The surface that this binder covers is a set of β-strands and adjoining loops on an FeS cluster biogenesis domain-containing protein from Bacillaceae. It presents aromatic rings, charged side chains and stretches of exposed backbone to an 83-residue minibinder.

Target sequence: MKIEIRDAALEELSKIQFSNSEGIRILAEFVGTCSIATDIQLQIEEKQSDDEVITESGVNFFVPEKSLESLPSIIFLDFKPGFGYKISSAEETFGYNFKLKPRNVK

Starting binder sequence: SLADEMRAIELVRRLMHIMDGVRNEDEVQVVLGYVKWDLENMSEDQKRALRRALIRFRDEYRRAGEYRRAYYVTLMLKVLAQH

Here is the predicted structure of the unmutated complex.
């Protein structure tokens, strides 16, 4: 899987101070409703032992196997102030206004 | 191309799903902003495919008596005509 980060998204991501073990978990699930096929969430997390790590432009992504099965081989990550993140592929737009969920505080 | 037509249909379906949840004029303008954002990366062939898909959805909504949905598609067609 490849994640192409557009310039505006990379600039926004660069504002985040990730620790060495941190990255962005991409949670994707095919829900199969008549109006939305794939539900996607982005969350800042630490790497889990079973994670596949995809590094793009210095940013680590953790993509669980279920997410890989629900996503095409190439996705685009874009950002626009006031609108949030956009996730798309060559075939479709998965959604708008995605937010990076912050790391959990315990 | 067939791929462009299918991409356009899926995009209109997603935009109308979002429009179904709007509650006021400001939220309608947000969705029109999504259309403008999508247009930034479209070729002229892709824009033509999108226009055809929008017209099809508008006409189908009109035939089904879904006039509010047809009106929202008309707003998207106006955005496309300006870009």
């Amino acid at each position: 899987m490849k994640i192409e980060i557009r310039d505006a998204a990379l600039e926004e991501l660069s504002k985040i101070q990730f620790s060495n073990s941190e990255g962005i978990r991409i949670l994707a699930e095919f829900v199969g409703t008549c109006s939305i096929a794939t539900d996607i969430q982005l969350q800042i997390e630490e790497k889990q032992s079973d994670d596949e790590v995809i590094t793009e432009s210095g940013v680590n992504f953790f993509v669980p196997e279920k997410s890989l099965e629900s996503l095409p081989s190439i996705i685009f990550l874009d950002f626009k102030p006031g609108f949030g993140y956009k996730i798309s592929s060559a075939e479709e737009t998965f959604g708008y206004n995605f937010k990076l969920k912050p790391r959990n505080v315990k | 191309s067939l791929a462009d037509e299918m991409r356009a249909i899926e995009l209109v379906r997603r935009l109308m799903h979002i429009m179904d949840g709007v509650r006021n004029e400001d939220e309608v303008q947000v969705v029109l902003g999504y259309v403008k954002w999508d247009l930034e990366n479209m070729s002229e062939d892709q824009k033509r495919a999108l226009r055809r898909a929008l017209i099809r959805f508008r006409d189908e909504y009109r035939r089904a008596g879904e006039y509010r949905r047809a009106y929202y598609v008309t707003l998207m067609l106006k955005v496309l005509a300006q870009h």

The binder's first helix lies along the target from Ala90 to Tyr96 and also reaches Ser35 and Ile36. Its second helix covers target residues between Asp78 and Lys86, along with Tyr96. All structures and binding changes described here are computed, not measured. Each variant makes one substitution in the best design so far, initially the starting binder.

## Variant 1: Asp38→Asn

Asp38, on the binder's second helix, forms a salt bridge with target Lys86 and both touches and hydrogen bonds to target Tyr96. With Asp38→Asn, the predicted complex seems far more loosely bound, and no reliable pose emerges. Asparagine has nearly the same shape but no charge, so loss of the pairing with Lys86 is the likely cause.

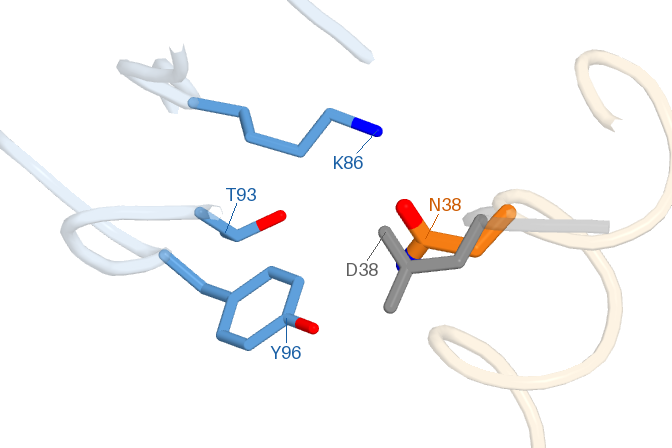
Asp38→Asn laid onto the earlier design's pose, with the old side chain in gray, the new one in orange and target Lys86, Thr93 and Tyr96 in blue. Throughout, dashed lines are the polar contacts of just the one model drawn; the text counts only contacts that most of the models share.

## Variant 2: Arg23→Glu

Arg23 sits in a binder loop and has no lasting contact with the target. When Arg23→Glu is modeled, the complex is essentially unaffected, and the starting design is retained. Glutamate also stays clear of the target, which probably explains why reversing the charge matters so little.

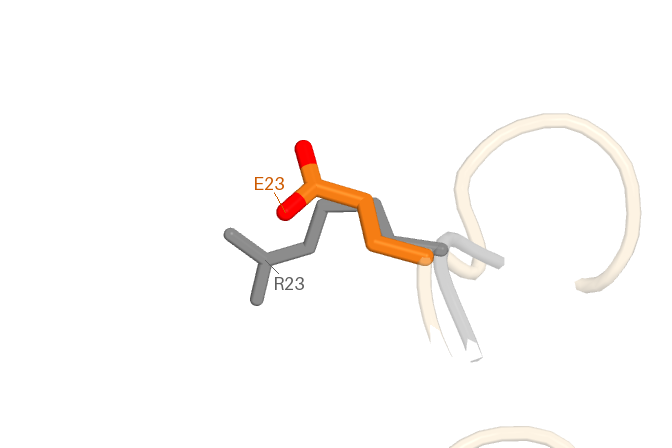
Arg23→Glu, with no target residue near enough to be drawn.

## Variant 3: Glu40→Tyr

Glu40, on the second helix, makes a salt bridge with target Lys80. The Glu40→Tyr variant is predicted to underperform the best design so far by a wide margin. Its placement is uncertain, but a bulky neutral ring presumably cannot replace the attraction between carboxylate and lysine.

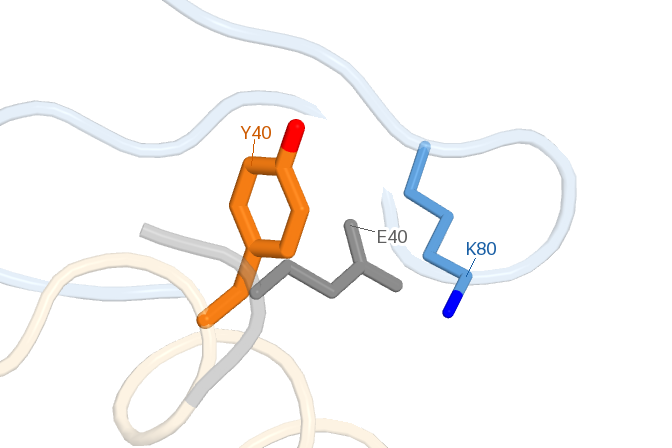
Glu40→Tyr beside target Lys80.

## Variant 4: Trp37→Asp

Trp37, on the second helix, hydrogen bonds to target Asp78 and rests against Asp78, Phe79, Lys80, Phe83 and Lys86. Trp37→Asp is a large step backward in computed binding. No dependable pose results. Aspartate likely leaves much of this broad patch uncovered while bringing a negative charge toward Asp78.

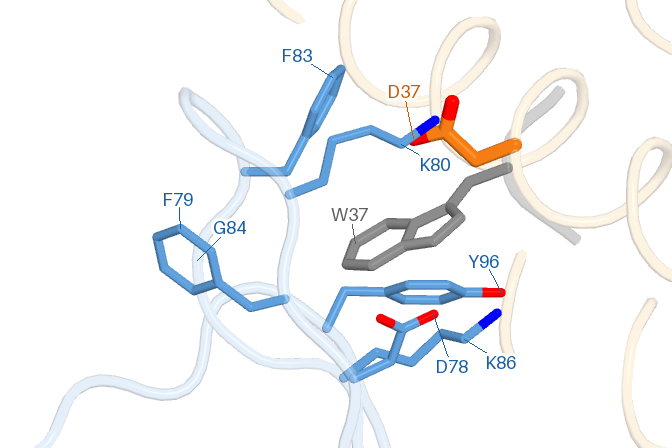
Trp37→Asp laid onto the earlier pose, among target Asp78, Phe79, Lys80, Phe83 and Lys86.

## Variant 5: Trp37→Tyr

Tyrosine now replaces the same tryptophan, putting another aromatic side chain where the indole meets target Asp78, Phe83 and their neighbors. As long as Trp37→Tyr is included, the binder is expected to fall far short of the best design so far. Its position on the target is unresolved. Aromatic character alone appears insufficient, perhaps because one ring cannot reproduce the indole's breadth and hydrogen-bond geometry.

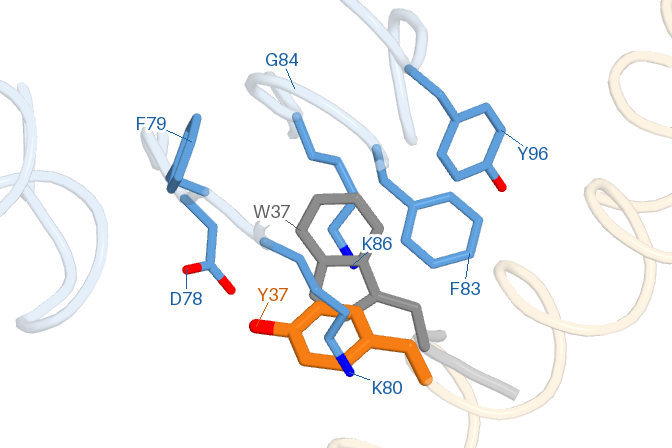
Trp37→Tyr laid onto the earlier pose, among target Asp78, Phe79, Lys80, Phe83 and Lys86.

## Variant 6: Leu11→Tyr

Leu11, on the first helix, only grazes target Thr93 and Tyr96. With Leu11→Tyr, the modeled complex seems more loosely bound. The new contacts cannot be assigned with confidence. Light contact need not mean spare room, and tyrosine may be too large for this space.

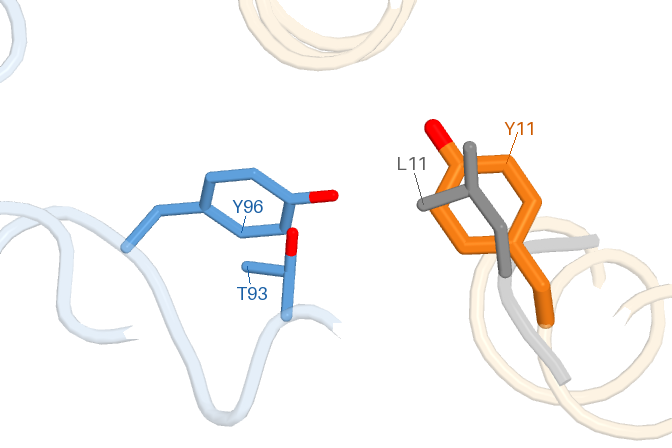
Leu11→Tyr near target Thr93 and Tyr96.

## Variant 7: Tyr34→Phe

Tyr34, on the second helix, lies against the rings of target Phe83 and Tyr96. When Tyr34→Phe is modeled, the complex is destabilized and its arrangement becomes uncertain. Only the hydroxyl is removed, so that group appears to matter, although the tyrosine's contacts include no hydrogen bond to the target that would explain why.

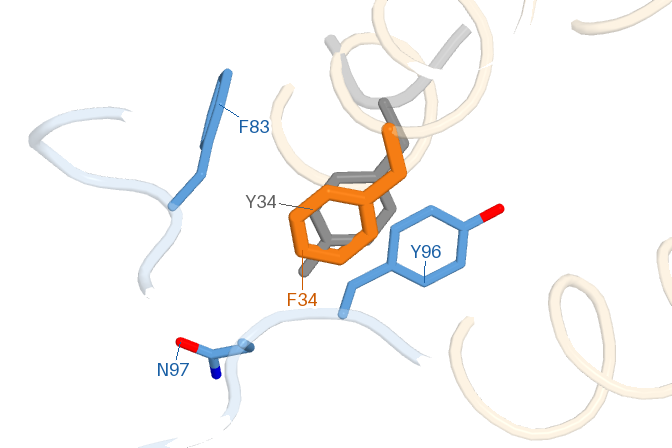
Tyr34→Phe with target Phe83, Tyr96 and Asn97.

## Variant 8: Arg7→Phe

Arg7, on the first helix, hydrogen bonds to the backbone of target Ala90 and leans on Glu91. The Arg7→Phe variant is predicted to outperform the best design so far, and it is carried forward. Phenylalanine gives up the hydrogen bond but spreads across target Ala90, Glu91 and Glu92. Even an acidic stretch offers backbone and methylene surface, and covering it with a flat ring may be worth more than an exposed hydrogen bond from a flexible side chain.

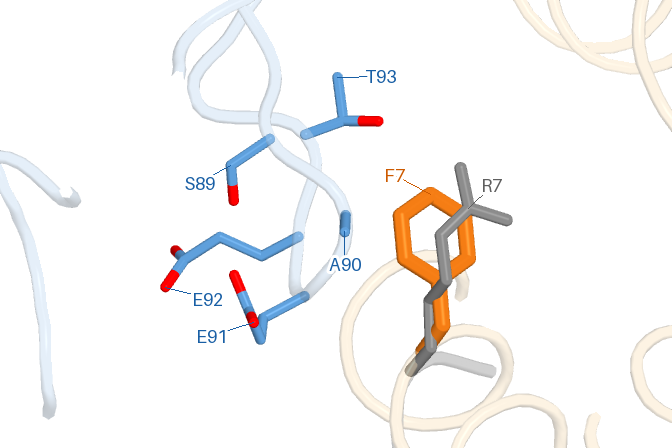
Arg7→Phe beside target residues Ser89 through Thr93.

## Variant 9: Phe7→Trp

Tryptophan replaces the new Phe7, which covers target Ala90, Glu91 and Glu92. In predicted binding, Phe7→Trp is a regression from the best design so far. The indole keeps only the contact with Glu91, suggesting that the larger ring cannot settle as closely against this loop.

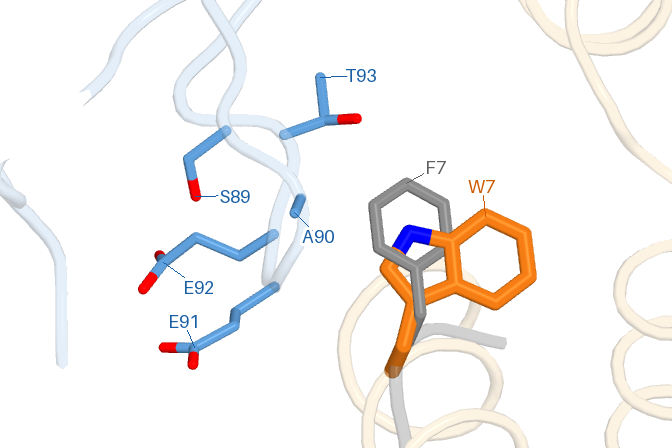
Phe7→Trp beside target residues Ser89 through Thr93.

## Variant 10: Phe7→His

Histidine offers a smaller, polar ring where Phe7 meets the same stretch, target Ala90 to Glu92. With Phe7→His included, the binder is expected to trail the best design so far. Histidine touches Glu91 and hydrogen bonds to its backbone but loses Ala90 and Glu92. Elsewhere, binder Trp37 loses a contact with target Tyr96. Here too, a backbone hydrogen bond seems to be worth less than broad packing.

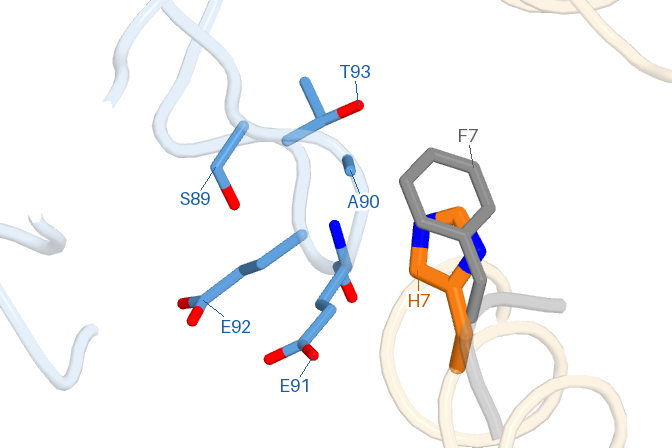
Phe7→His beside target residues Ser89 through Thr93.

## Variant 11: Tyr34→Leu

Leucine puts an aliphatic side chain where binder Tyr34 meets target Phe83 and Tyr96. With Tyr34→Leu, the computed complex seems much more loosely bound, and it has no well-defined pose. Leucine is hydrophobic but probably lacks the reach and flat face needed to engage both target rings.

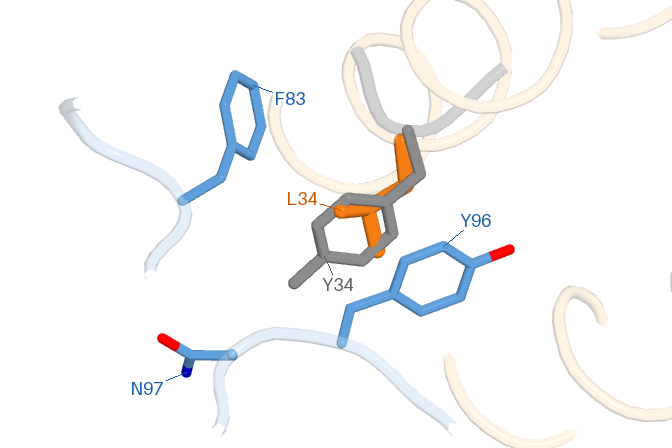
Tyr34→Leu with target Phe83, Tyr96 and Asn97.

## Variant 12: Glu40→Pro

Proline takes the place of binder Glu40, the partner of target Lys80. When Glu40→Pro is modeled, the complex is strongly destabilized and the binder cannot be placed reliably. Like tyrosine, proline removes the salt bridge, a plausible common cause. Lacking a backbone amide hydrogen, it may also distort the second helix.

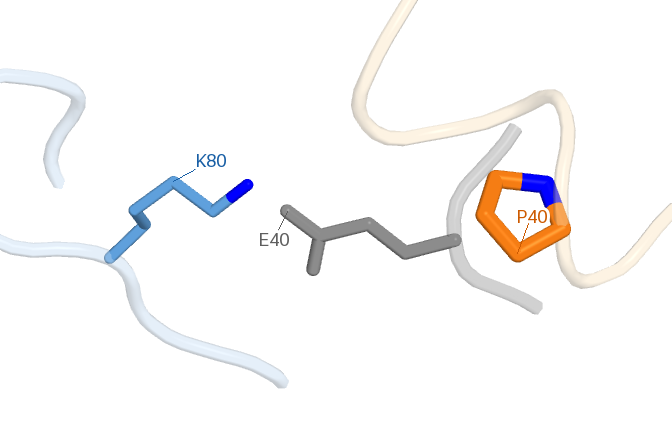
Glu40→Pro beside target Lys80.

## Variant 13: Val30→Tyr

Val30, on the second helix, makes only light contact with target Phe83. The Val30→Tyr variant ranks far below the best design so far in predicted binding. With no trustworthy pose the cause remains open, but a large ring may crowd Phe83 where the compact valine fits.

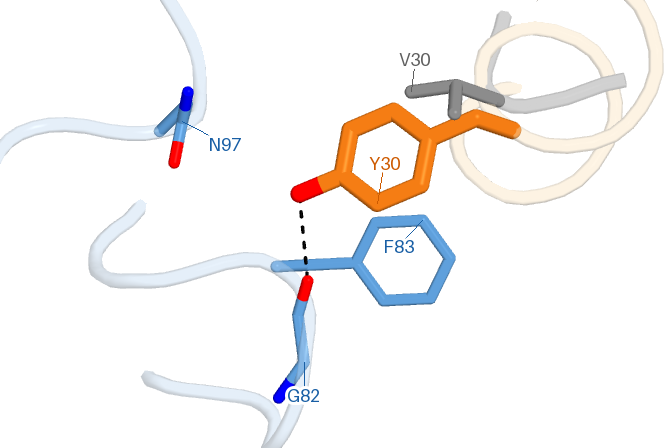
Val30→Tyr near target Gly82, Phe83 and Asn97.

## Variant 14: Tyr34→Val

Valine sets a short, β-branched side chain where binder Tyr34 touches target Phe83 and Tyr96. Tyr34→Val is a major setback in computed affinity. The binding arrangement is undetermined. Valine is likely too short to span the two rings, and it is also a relatively poor helix former.

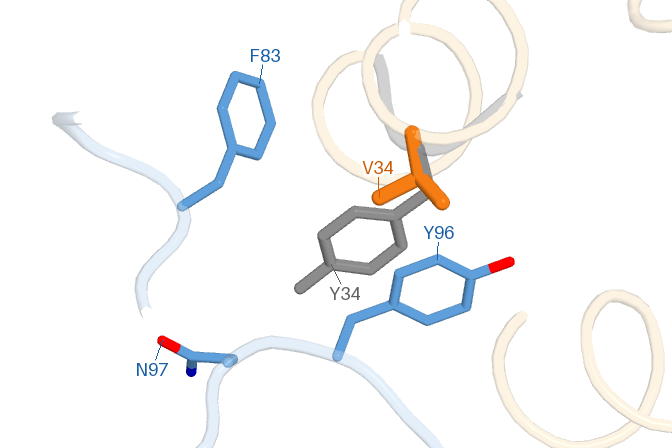
Tyr34→Val laid onto the earlier pose, with target Phe83, Tyr96 and Asn97.

## Variant 15: Tyr34→Gln

Glutamine offers a flexible, polar side chain at the same contact with target Phe83 and Tyr96. As long as it carries Tyr34→Gln, the binder is expected to lag far behind the best design so far. No convincing pose is found. The ability to hydrogen bond apparently does not compensate for the missing ring.

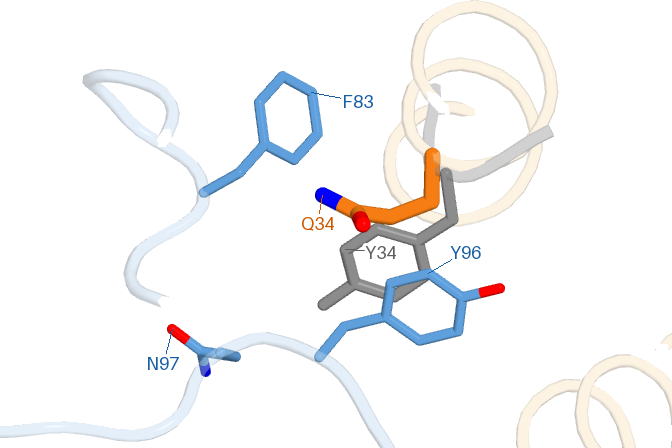
Tyr34→Gln laid onto the earlier pose, with target Phe83, Tyr96 and Asn97.

## Variant 16: Asn41→Asp

Asn41, on the second helix, just brushes target Arg6 and Asp78. With Asn41→Asp, the predicted complex seems more tightly bound, and the substitution joins Phe7 in the best design so far. The new carboxylate lies close to the like charge of Asp78, which does not explain the gain. Attraction to the nearby Arg6 may outweigh that repulsion.

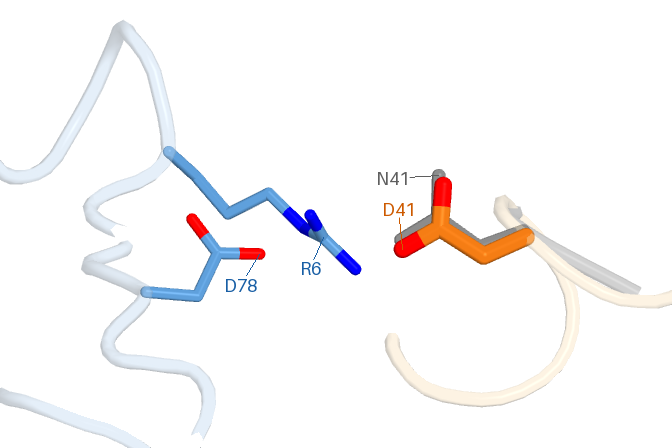
Asn41→Asp near target Arg6 and Asp78.

## Variant 17: Tyr34→Val

Valine again replaces the tyrosine that lies against target Phe83 and Tyr96, this time in a binder carrying Asp41. When Tyr34→Val is modeled here, the complex is greatly destabilized and again lacks a clear pose. The added charge seems unable to make up for the lost aromatic packing.

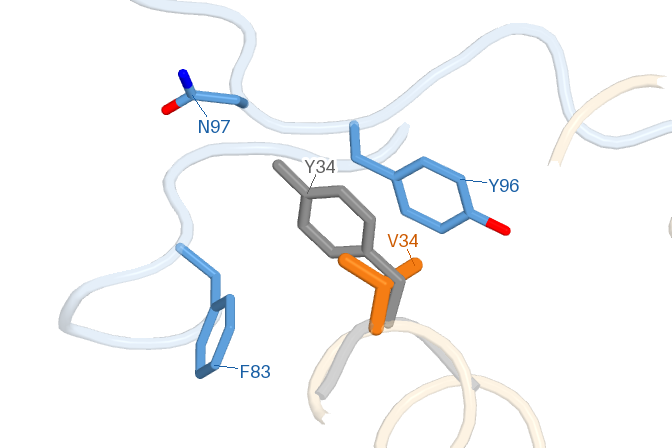
Tyr34→Val laid onto the pose of the earlier design, near target Phe83, Tyr96 and Asn97.

## Variant 18: Leu15→Gln

Leu15, on the first helix, rests against target Tyr96. The Leu15→Gln variant is predicted to underperform the best design so far. Glutamine keeps the contact and adds a hydrogen bond to Tyr96, but stripping water from its amide may cost more than that bond returns.

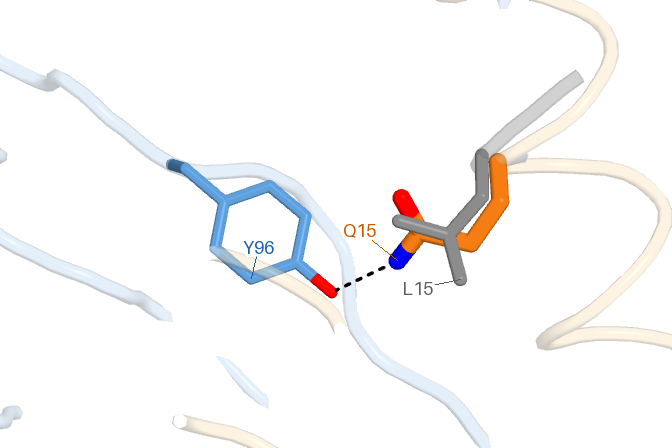
Leu15→Gln beside target Tyr96.

## Variant 19: Glu10→Lys

Glu10, on the first helix, makes no persistent contact with the target. In computed binding, Glu10→Lys is an improvement on the best design so far, and it is kept. Lysine lies against target Glu92, and binder His17 regains the hydrogen bond to target Ser35 seen in the starting design. Lys10 forms no salt bridge, but exchanging a negative charge for a positive one near target Glu91 and Glu92 plausibly improves the electrostatic match.

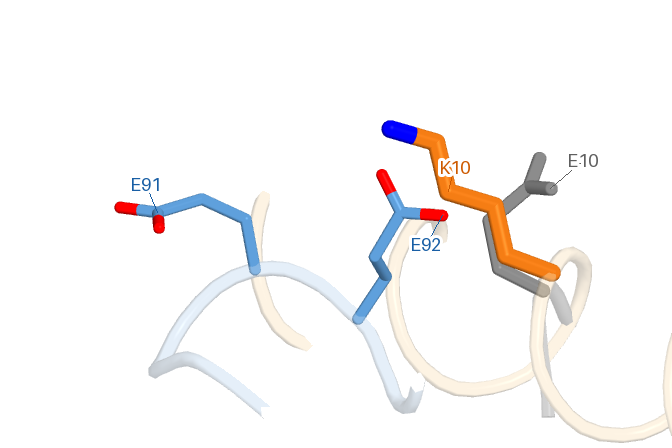
Glu10→Lys near target Glu91 and Glu92.

## The resulting design

The best design overall carries Arg7→Phe + Glu10→Lys + Asn41→Asp. It is predicted to bind far better than the starting design, and its interface is modeled with confidence. In this complex, binder Asp41 forms a salt bridge with target Arg6 while remaining close to Asp78.

Final binder sequence: SLADEMFAIKLVRRLMHIMDGVRNEDEVQVVLGYVKWDLEDMSEDQKRALRRALIRFRDEYRRAGEYRRAYYVTLMLKVLAQH

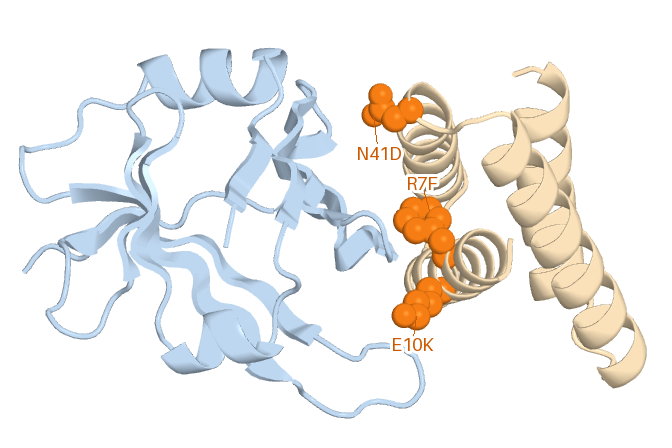
The whole final complex, with the target in pale blue, the binder in pale orange and the side chains that differ from the start as orange spheres.

## What the target asks of a binder

On the binder's second helix, the predictions favor two particular aromatic residues supported by acidic ones. Trp37 covers the target patch around Asp78 and Phe83, while Tyr34 engages target Phe83 and Tyr96. Binder Asp38, Glu40 and Asp41 pair with target Lys86, Lys80 and Arg6, respectively.

On the first helix, they favor phenylalanine at position 7 over target Ala90 to Glu92, lysine at 10 beside Glu92, and a nonpolar leucine at 15 against Tyr96. Binder Arg14, His17 and Ile18 also contact the target, but no variant tests them.

The predictions weigh most heavily against replacing Trp37, removing the ring at position 34, giving up the negative charge at 38 or 40, and putting a bulky tyrosine at 30. They also disfavor tyrosine at 11, phenylalanine at 34 and tryptophan at 7. At positions 7 and 15, they prefer a well-fitting nonpolar side chain to a polar one that offers a hydrogen bond.